The target is the hydrogenase maturation factor HypA from Caldimicrobium thiodismutans: MHEYSLFLSLLKTIEEYLKPYEKPKISKVILSIGIYSGVDLEYLDEVIRNFKVGTLLEEAEIIFEREPLRVQCFQCGKIGEPTIQSASCPFCGSFDTKIIGGFDFILRTLEIEDEEGSPN

The starting binder is a nanobody: QVQLVESGGGLVQAGGSLRLSCAASGYTDGLNWMGWYRQAPGKERELVAGIRSGVDVIYYADSVKGRFTISRDNAKNTVYLQMNSLKPEDTAVYYCAAARLYSDEPPYWGQGTQVTVSS

Predicted starting complex, target first:
């Protein structure tokens, strides 16, 4: 159920980005899937394959890219991949960090077959 | 006003690679599209690849799919064209362009950089 809701949200997001196009054709979609996003990648792939028929995604190649957990440290200024048990800086050990990757499901890229925006 | 500075052109043998860069500067607020056109002698200028900001909405001409990759560094207002498996047919002047899509403003153009692919 969660993955089906993600698929519907993805479709809506794509439709909004492609609203200026009359009949857009999408050849490729790249999705960034955080390692701790809670997304079941295998099930999401099955949901997309089963429900994309009749949508903008019907003929699109869907690419999944895993995004590791990443933190930005405000103590030492470095960005790194902490262990999964800790959001602390891997370089200095500070807990004064911000998670900047690894928890999200993000539409990264849409590749379209239509010529982009000749200004008219 | 927006200035586009291109680099990376040159002479390369067929099968080789080149990477073009184009940095935008000046009043870049609202720029939401950048792309590469090319023009060979005696031919019309054609759009090779384009990228729209936000989600990367990307277009490639059929003749370059699988060989060319457009990408963007948002922090630098820079667009790149990685050109692999180059063919003599890719020989052209390559122009960077930038635009505010859905405005009446015409696109901005770079001066062009020559790419020559020898057989």
């Amino acid at each position: 159920m969660h993955e089906y809701s993600l698929f519907l949200s993805l479709l809506k997001t794509i439709e909004e980005y492609l609203k200026p196009y009359e009949k857009p054709k999408i050849s490729k979609v790249i999705l960034s899937i955080g390692i701790y996003s809670g997304v079941d990648l295998e099930y999401l792939d099955e949901v997309i394959r089963n429900f994309k028929v009749g949508t903008l995604l019907e003929e699109a190649e869907i690419i999944f890219e895993r995004e590791p957990l990443r933190v930005q440290c405000f103590q030492c200024g470095k960005i790194g991949e902490p262990t999964i048990q800790s959001a602390s800086c891997p370089f200095c050990g500070s807990f004064d960090t911000k998670i900047i990757g690894g928890f999200d499901f993000i539409l990264r890229t849409l590749e379209i077959e239509d010529e982009e925006g000749s200004p008219n | 006003q927006v200035q586009l500075v291109e680099s990376g052109g040159g002479l390369v043998q067929a099968g080789g690679s080149l990477r073009l860069s184009c940095a935008a500067s000046g009043y870049t607020d609202g720029l939401n599209w950048m792309g590469w056109y090319r023009q060979a002698p005696g031919k019309e200028r054609e759009l090779v690849a384009g990228i729209r900001s936000g989600v990367d909405v990307i277009y490639y001409a059929d003749s370059v799919k699988g060989r060319f990759t457009i990408s963007r560094d948002n922090a630098k207002n820079t667009v790149y064209l990685q050109m692999n498996s180059l063919k003599p047919e890719d020989t052209a002047v390559y122009y960077c362009a930038a635009a505010r899509l859905y405005s009446d403003e015409p696109p901005y153009w770079g001066q062009g950089t020559q790419v020559t692919v020898s057989s």

The site spans a HypA helix (Y17, L18), the following loop (P20, Y21), a strand (L107 to E113) and the tail (D114 to N120). The nanobody's CDR2 runs alongside the strand, while CDR3 meets the loop and tail. Numbering is sequential along each chain, with no antibody scheme.

All structures and binding changes here are computed predictions, not observations. Each round makes substitutions in the parent, the best binder so far.

## Round 1: V55A, V57I, Y102G

Binder V55 touches target Y17, L107, T109 and L110, V57 touches L110 and I112, and Y102 rests on P20. Would V55A, V57I and Y102G together make the binder better?

Prediction: Probably not; it looks far worse, with no reliable placement on HypA. Lost nonpolar contact may be responsible, but no single substitution can be blamed.

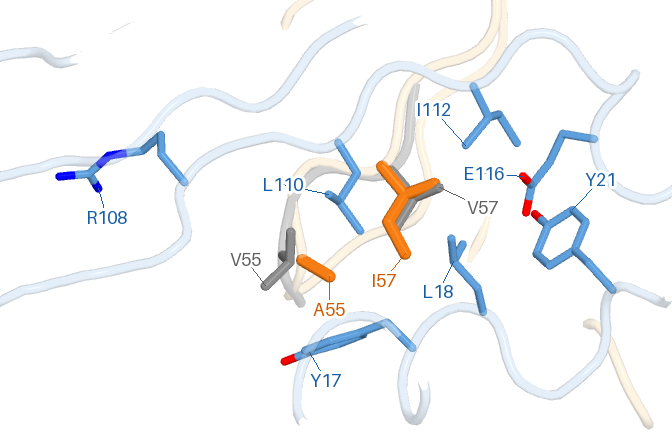
V55A and V57I overlaid on the parent's pose near target Y17, L110 and I112, with old side chains gray, new ones orange and target residues blue. The close-ups each come from a single predicted structure, whose polar contacts are dashed; the text counts only contacts that most of the models share.

## Round 2: Y59H

In CDR2, Y59 lies against target E113, D114 and E115. Would Y59H hurt the binder's grip?

Prediction: Yes, it would weaken binding greatly. The complex becomes uncertain, perhaps because histidine's smaller, more polar ring covers this stretch poorly.

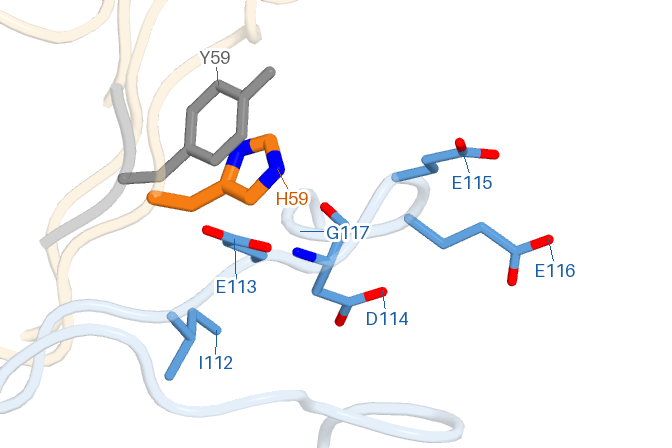
Y59H beside target E113, D114 and E115.

## Round 3: G54A

G54 in CDR2 only grazes target Y17. Is there any binding benefit from G54A?

Prediction: None. It's a liability, and no dependable pose emerges. The loop may need glycine's backbone freedom, or lack room for a methyl group.

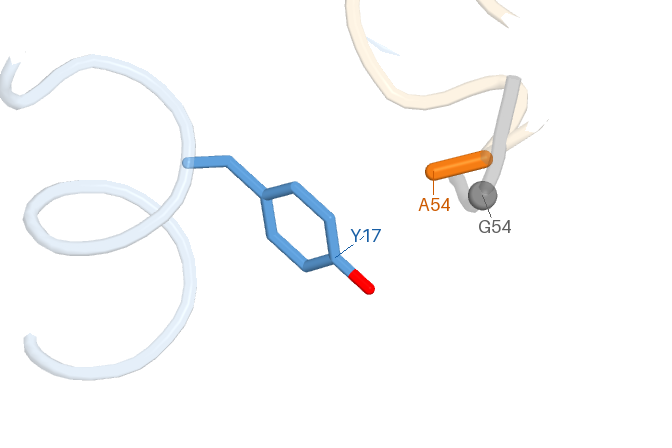
G54A overlaid on the parent's pose near target Y17.

## Round 4: Y59F

Would Y59F, which removes the hydroxyl from the ring lying along target E113 to E115, disrupt binding?

Prediction: No, binding looks undisturbed, and the parent stays. Phenylalanine keeps all three contacts, suggesting that the six-membered ring matters more than its hydroxyl. Binder Y37 also gains a hydrogen bond to the target's P119 backbone, without evident benefit.

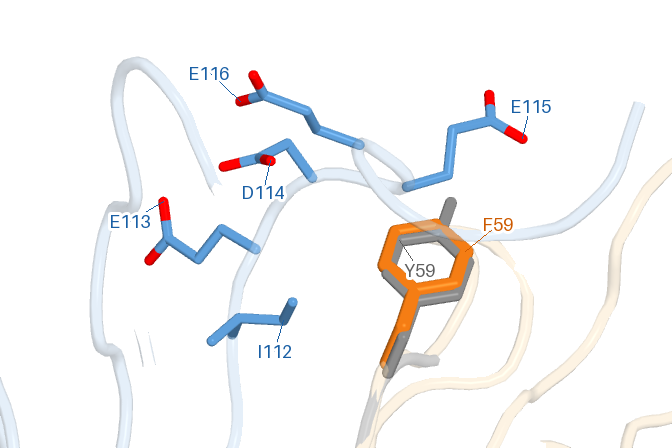
Y59F beside target E113, D114 and E115.

## Round 5: Y102D

Y102 in CDR3 leans on target P20. Does Y102D do anything to binding at all?

Prediction: Yes, it strengthens it, and this variant becomes the parent. D102 makes no lasting contact with HypA. The Y37 bond to P119 appears again, but it brought no gain in round 4, so the contacts leave this result unexplained.

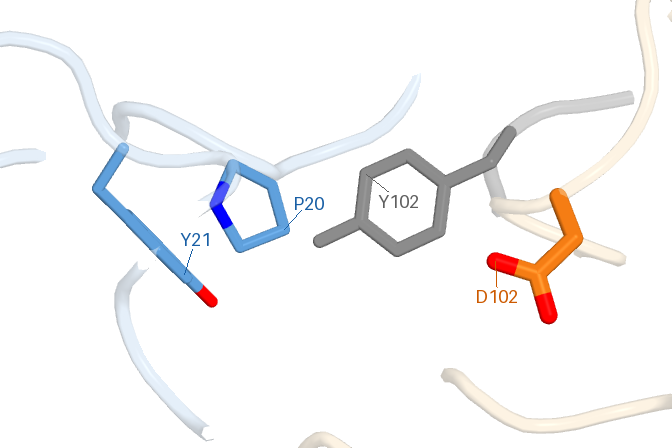
Y102D near target P20 and Y21.

## Round 6: I58L

I58 in CDR2 touches target T109 and forms backbone hydrogen bonds with L110 and I112. Would I58L make the binder better?

Prediction: Probably not; it looks worse. Leucine keeps those interactions and also reaches E111, so the contacts offer no clear reason.

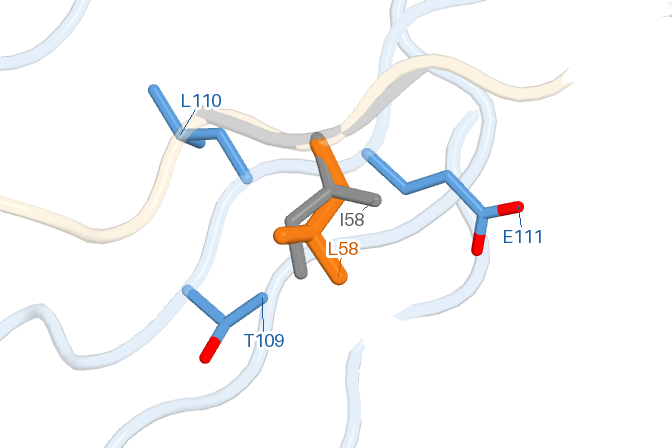
I58L beside target T109, L110 and E111.

## Round 7: R52L, V55P, I58L

In CDR2, R52 hydrogen-bonds to the target's Y17 backbone, V55 touches Y17, L107, T109 and L110, and I58 pairs with the strand. Would combining R52L, V55P and I58L hurt the grip?

Prediction: No, it would improve it, and all three are carried forward. L52 meets target P20 and Y21, P55 meets Y17, L107 and R108, and L58 keeps the strand pairing. Binder V57 gains L18 and Y21, and L101 gains P20, while W33 loses S118. Broader nonpolar coverage of the helix and loop may explain the gain, though the credit is shared.

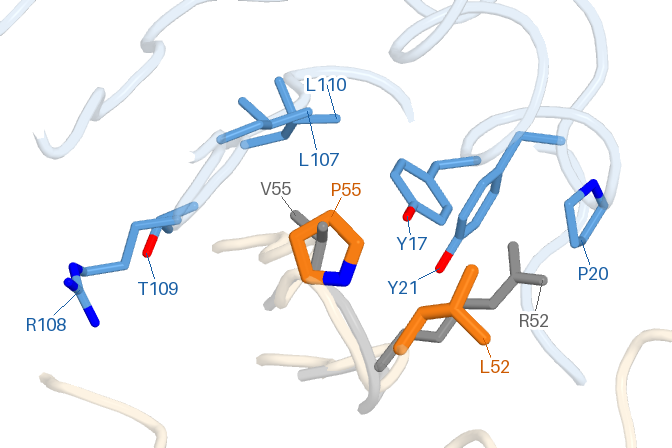
V55P and R52L among target Y17, P20, Y21, L107 and R108.

## Round 8: A99V

A99 in CDR3 sits against target P119. Is there any benefit from A99V?

Prediction: None; binding is weaker. Valine has no stable target contact, and the tail's contacts shift. Binder Y37 loses its bond to P119, Y59 trades D114 and E115 for G117, W33 gains S118 and L47 gains G117. A branch so near the backbone may fit poorly here.

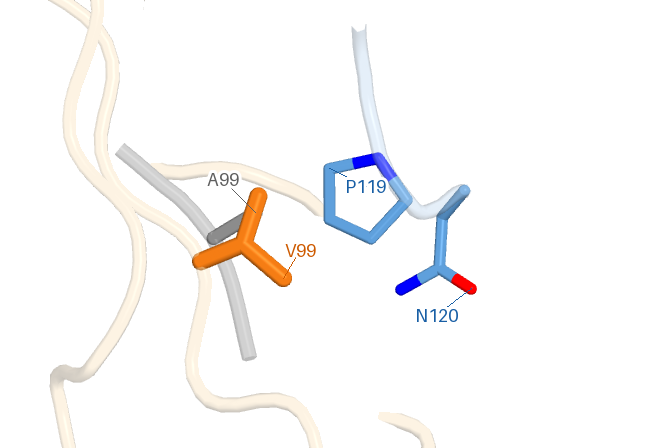
A99V near target P119 and N120.

## Round 9: L58I

L58 touches target T109 and bonds through its backbone to L110 and I112. Would restoring isoleucine with L58I disrupt binding?

Prediction: No, binding looks about the same, so L58 stays. The contacts are unchanged, and round 7's gain likely came from the other two substitutions. Isoleucine's advantage in round 6 seems to depend on its surroundings.

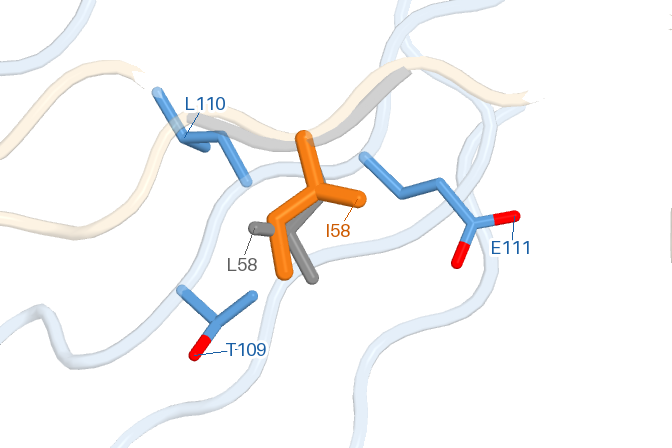
L58I beside target T109, L110 and E111.

## Round 10: L101G

L101 in CDR3 touches target P20, Y21 and P119. Does L101G do anything to binding?

Prediction: Yes, it weakens it sharply. Glycine only brushes P119, binder Y37 loses its bond there, and Y59 loses D114 and E115. Leucine probably serves as a nonpolar bridge between the target's loop and tail.

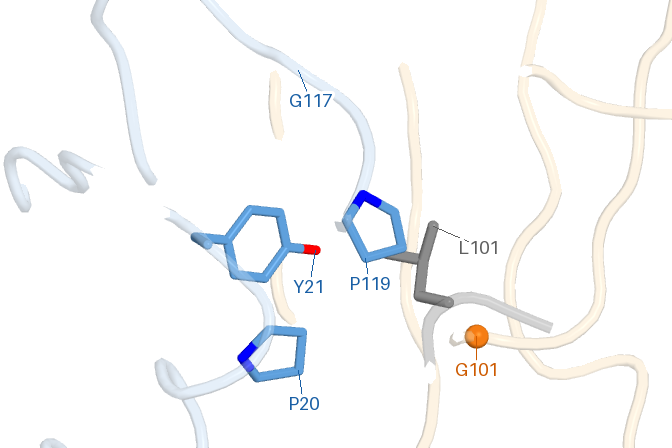
L101G near target P20, Y21 and P119.

## Round 11: L52I

L52 rests against target P20 and Y21. Would L52I make the binder better?

Prediction: Probably not; it looks much worse. Isoleucine keeps Y21 but swaps P20 for G117. Binder V57 loses Y21, L101 loses P20 and Y37 loses its bond to P119, although W33 gains S118. Moving the branch toward the backbone seems to unsettle the whole nonpolar cluster.

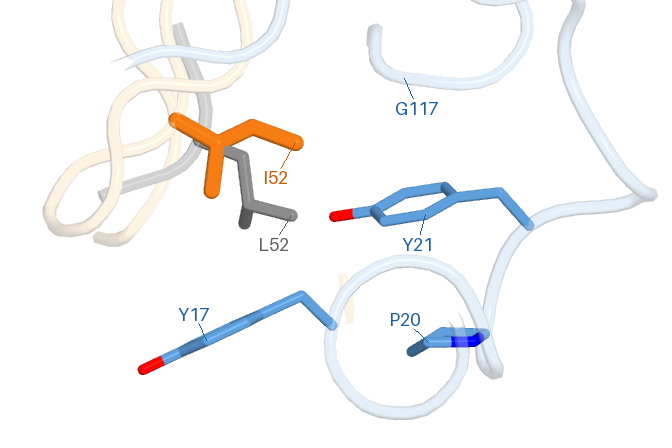
L52I near target P20, Y21 and G117.

## Round 12: P55A

P55 nestles against target Y17, L107 and R108. Would P55A hurt the grip?

Prediction: Yes, it would weaken binding severely, leaving no convincing complex. Alanine offers less nonpolar surface than proline or the original valine, and may also leave the loop too flexible.

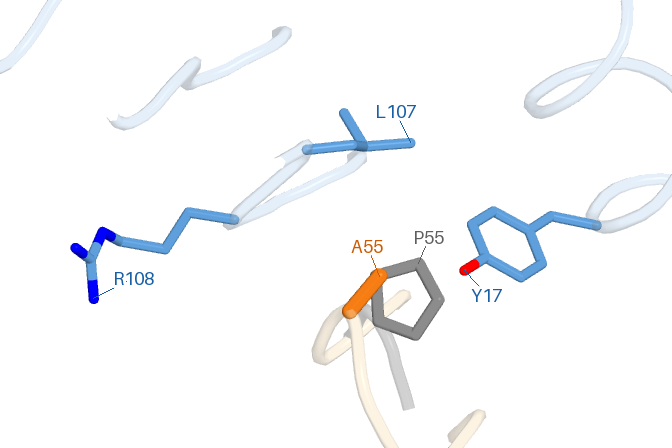
P55A near target Y17, L107 and R108.

## Round 13: W33F

W33 in CDR1 contacts target P119. Is there any benefit from W33F?

Prediction: None. It's a serious liability, and the binder's position becomes unclear. Proline stacks well on aromatic rings, and tryptophan's broader face may be needed to hold it or to support neighbouring binder loops.

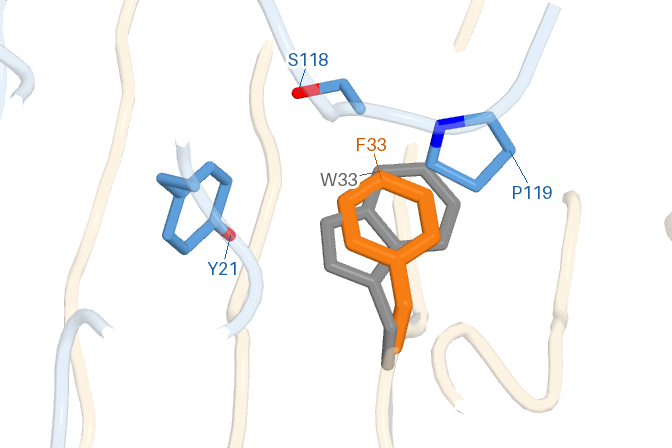
W33F overlaid on the parent's pose near target S118 and P119.

## Round 14: A99K

Would A99K, which replaces the small CDR3 side chain touching target P119, disrupt binding?

Prediction: No, it enhances binding, giving a new parent. K99 hydrogen-bonds to target S118 and the P119 backbone. Binder L47 gains G117 and S118, Y59 gains G117 but loses E113 and E115, and Y37 loses its bond to P119. Unlike valine, lysine is unbranched and has a polar tip, which probably lets it reach and secure the tail.

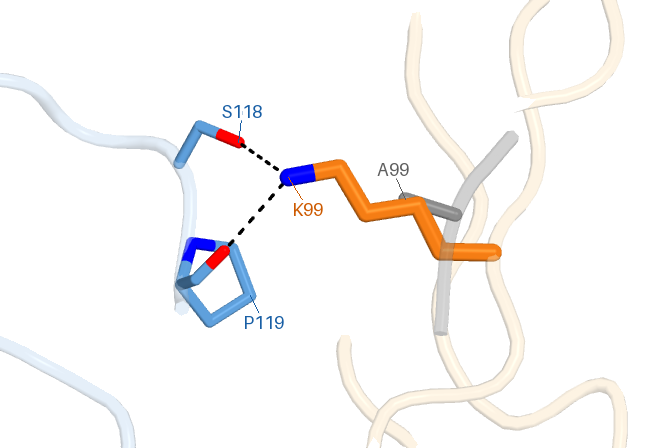
A99K beside target S118 and P119.

## Round 15: D56Y, V57W, L58D

In CDR2, D56 forms backbone bonds with target R108 and L110, as L58 does with L110 and I112. Between them, V57 touches L18, Y21, L110 and I112. Do D56Y, V57W and L58D together do anything to binding?

Prediction: Yes, they weaken it drastically, and no trustworthy pose remains. Tryptophan may overfill valine's space, and D58 may repel target E111, but these effects cannot be separated.

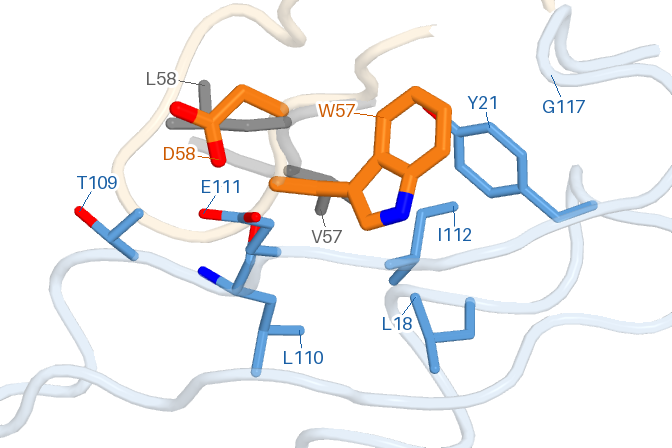
V57W and L58D overlaid on the parent's pose near target L18, Y21 and T109 to I112.

## Round 16: L52D, P55S, L101F

Binder L52 now touches target Y21, P55 touches Y17, L107 and R108, and L101 touches P20 and P119. Would L52D, P55S and L101F make the binder better?

Prediction: Probably not; it looks far worse, with no settled arrangement. Two polar groups and a bulkier ring may all suit these nonpolar contacts poorly, though none is tested alone.

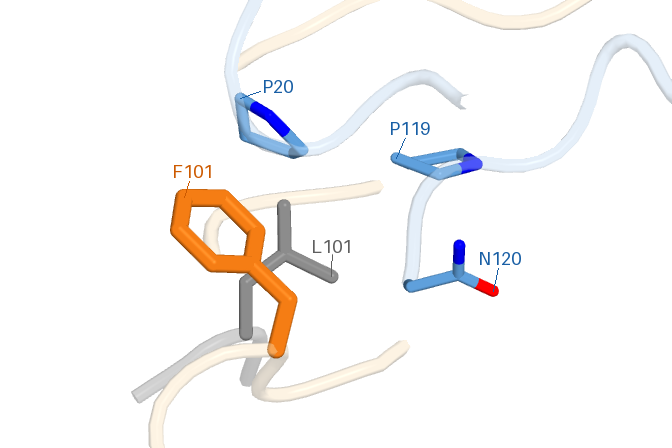
L101F overlaid on the parent's pose near target P20, P119 and N120.

## Round 17: Y59G

Y59 now lies against target G117. Would Y59G hurt the grip?

Prediction: Yes, it would weaken binding greatly, and the pose becomes doubtful. Together with the histidine and phenylalanine results, this suggests a need for a large, mostly nonpolar ring.

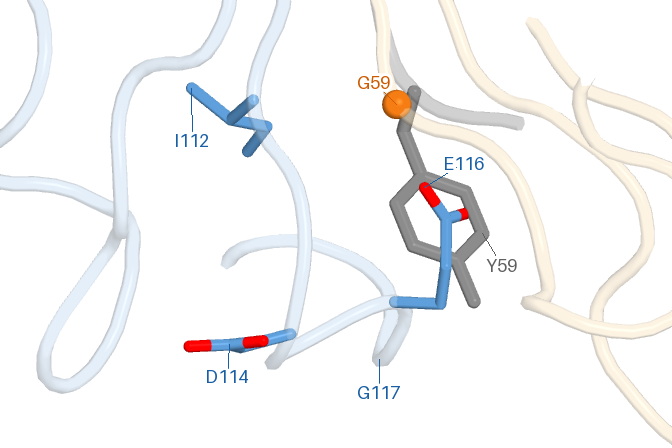
Y59G near target D114, E116 and G117.

## The resulting design

The best design overall comes from round 14: QVQLVESGGGLVQAGGSLRLSCAASGYTDGLNWMGWYRQAPGKERELVAGILSGPDVLYYADSVKGRFTISRDNAKNTVYLQMNSLKPEDTAVYYCAAKRLDSDEPPYWGQGTQVTVSS

It carries R52L, V55P, I58L, A99K and Y102D, and is predicted to bind far better than the starting nanobody. Its modelled interface is moderately confident.

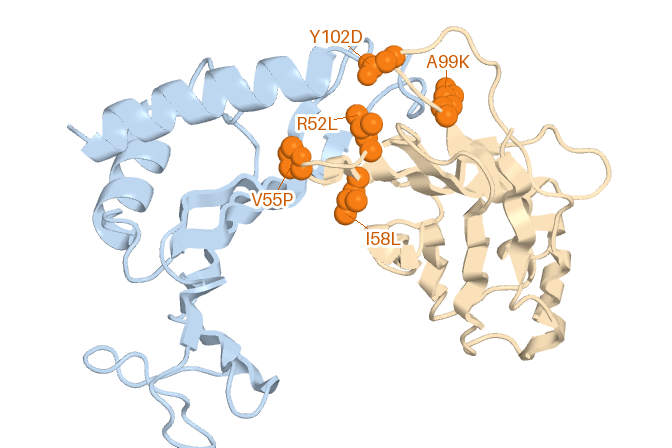
The whole final complex, with the target pale blue, the binder pale orange and side chains that differ from the start as orange spheres.

## What HypA wants from a binder

The predictions favor a CDR2 whose positions 56 and 58 pair through their backbones with target R108, L110 and I112. Either leucine or isoleucine serves at 58 once L52 and P55 are present. Alongside, binder Y60 touches target E111, and K65 forms a salt bridge with E113.

Around target Y17, L18, P20 and Y21, they favor closely fitted nonpolar side chains: leucine at binder positions 52 and 101, proline at 55 and valine at 57, with glycine kept at 54. Toward the tail, they favor tryptophan at 33, tyrosine or phenylalanine at 59, and lysine at 99 to bond with S118 and P119. Aspartate is preferred to tyrosine at 102, for unclear reasons.

The computed results argue against shrinking the side chain at 33, 55 or 101, placing histidine or glycine at 59, or branching near the backbone at 52 or 99. They also discourage adding bulk and charge together along the segment that pairs with the target's strand.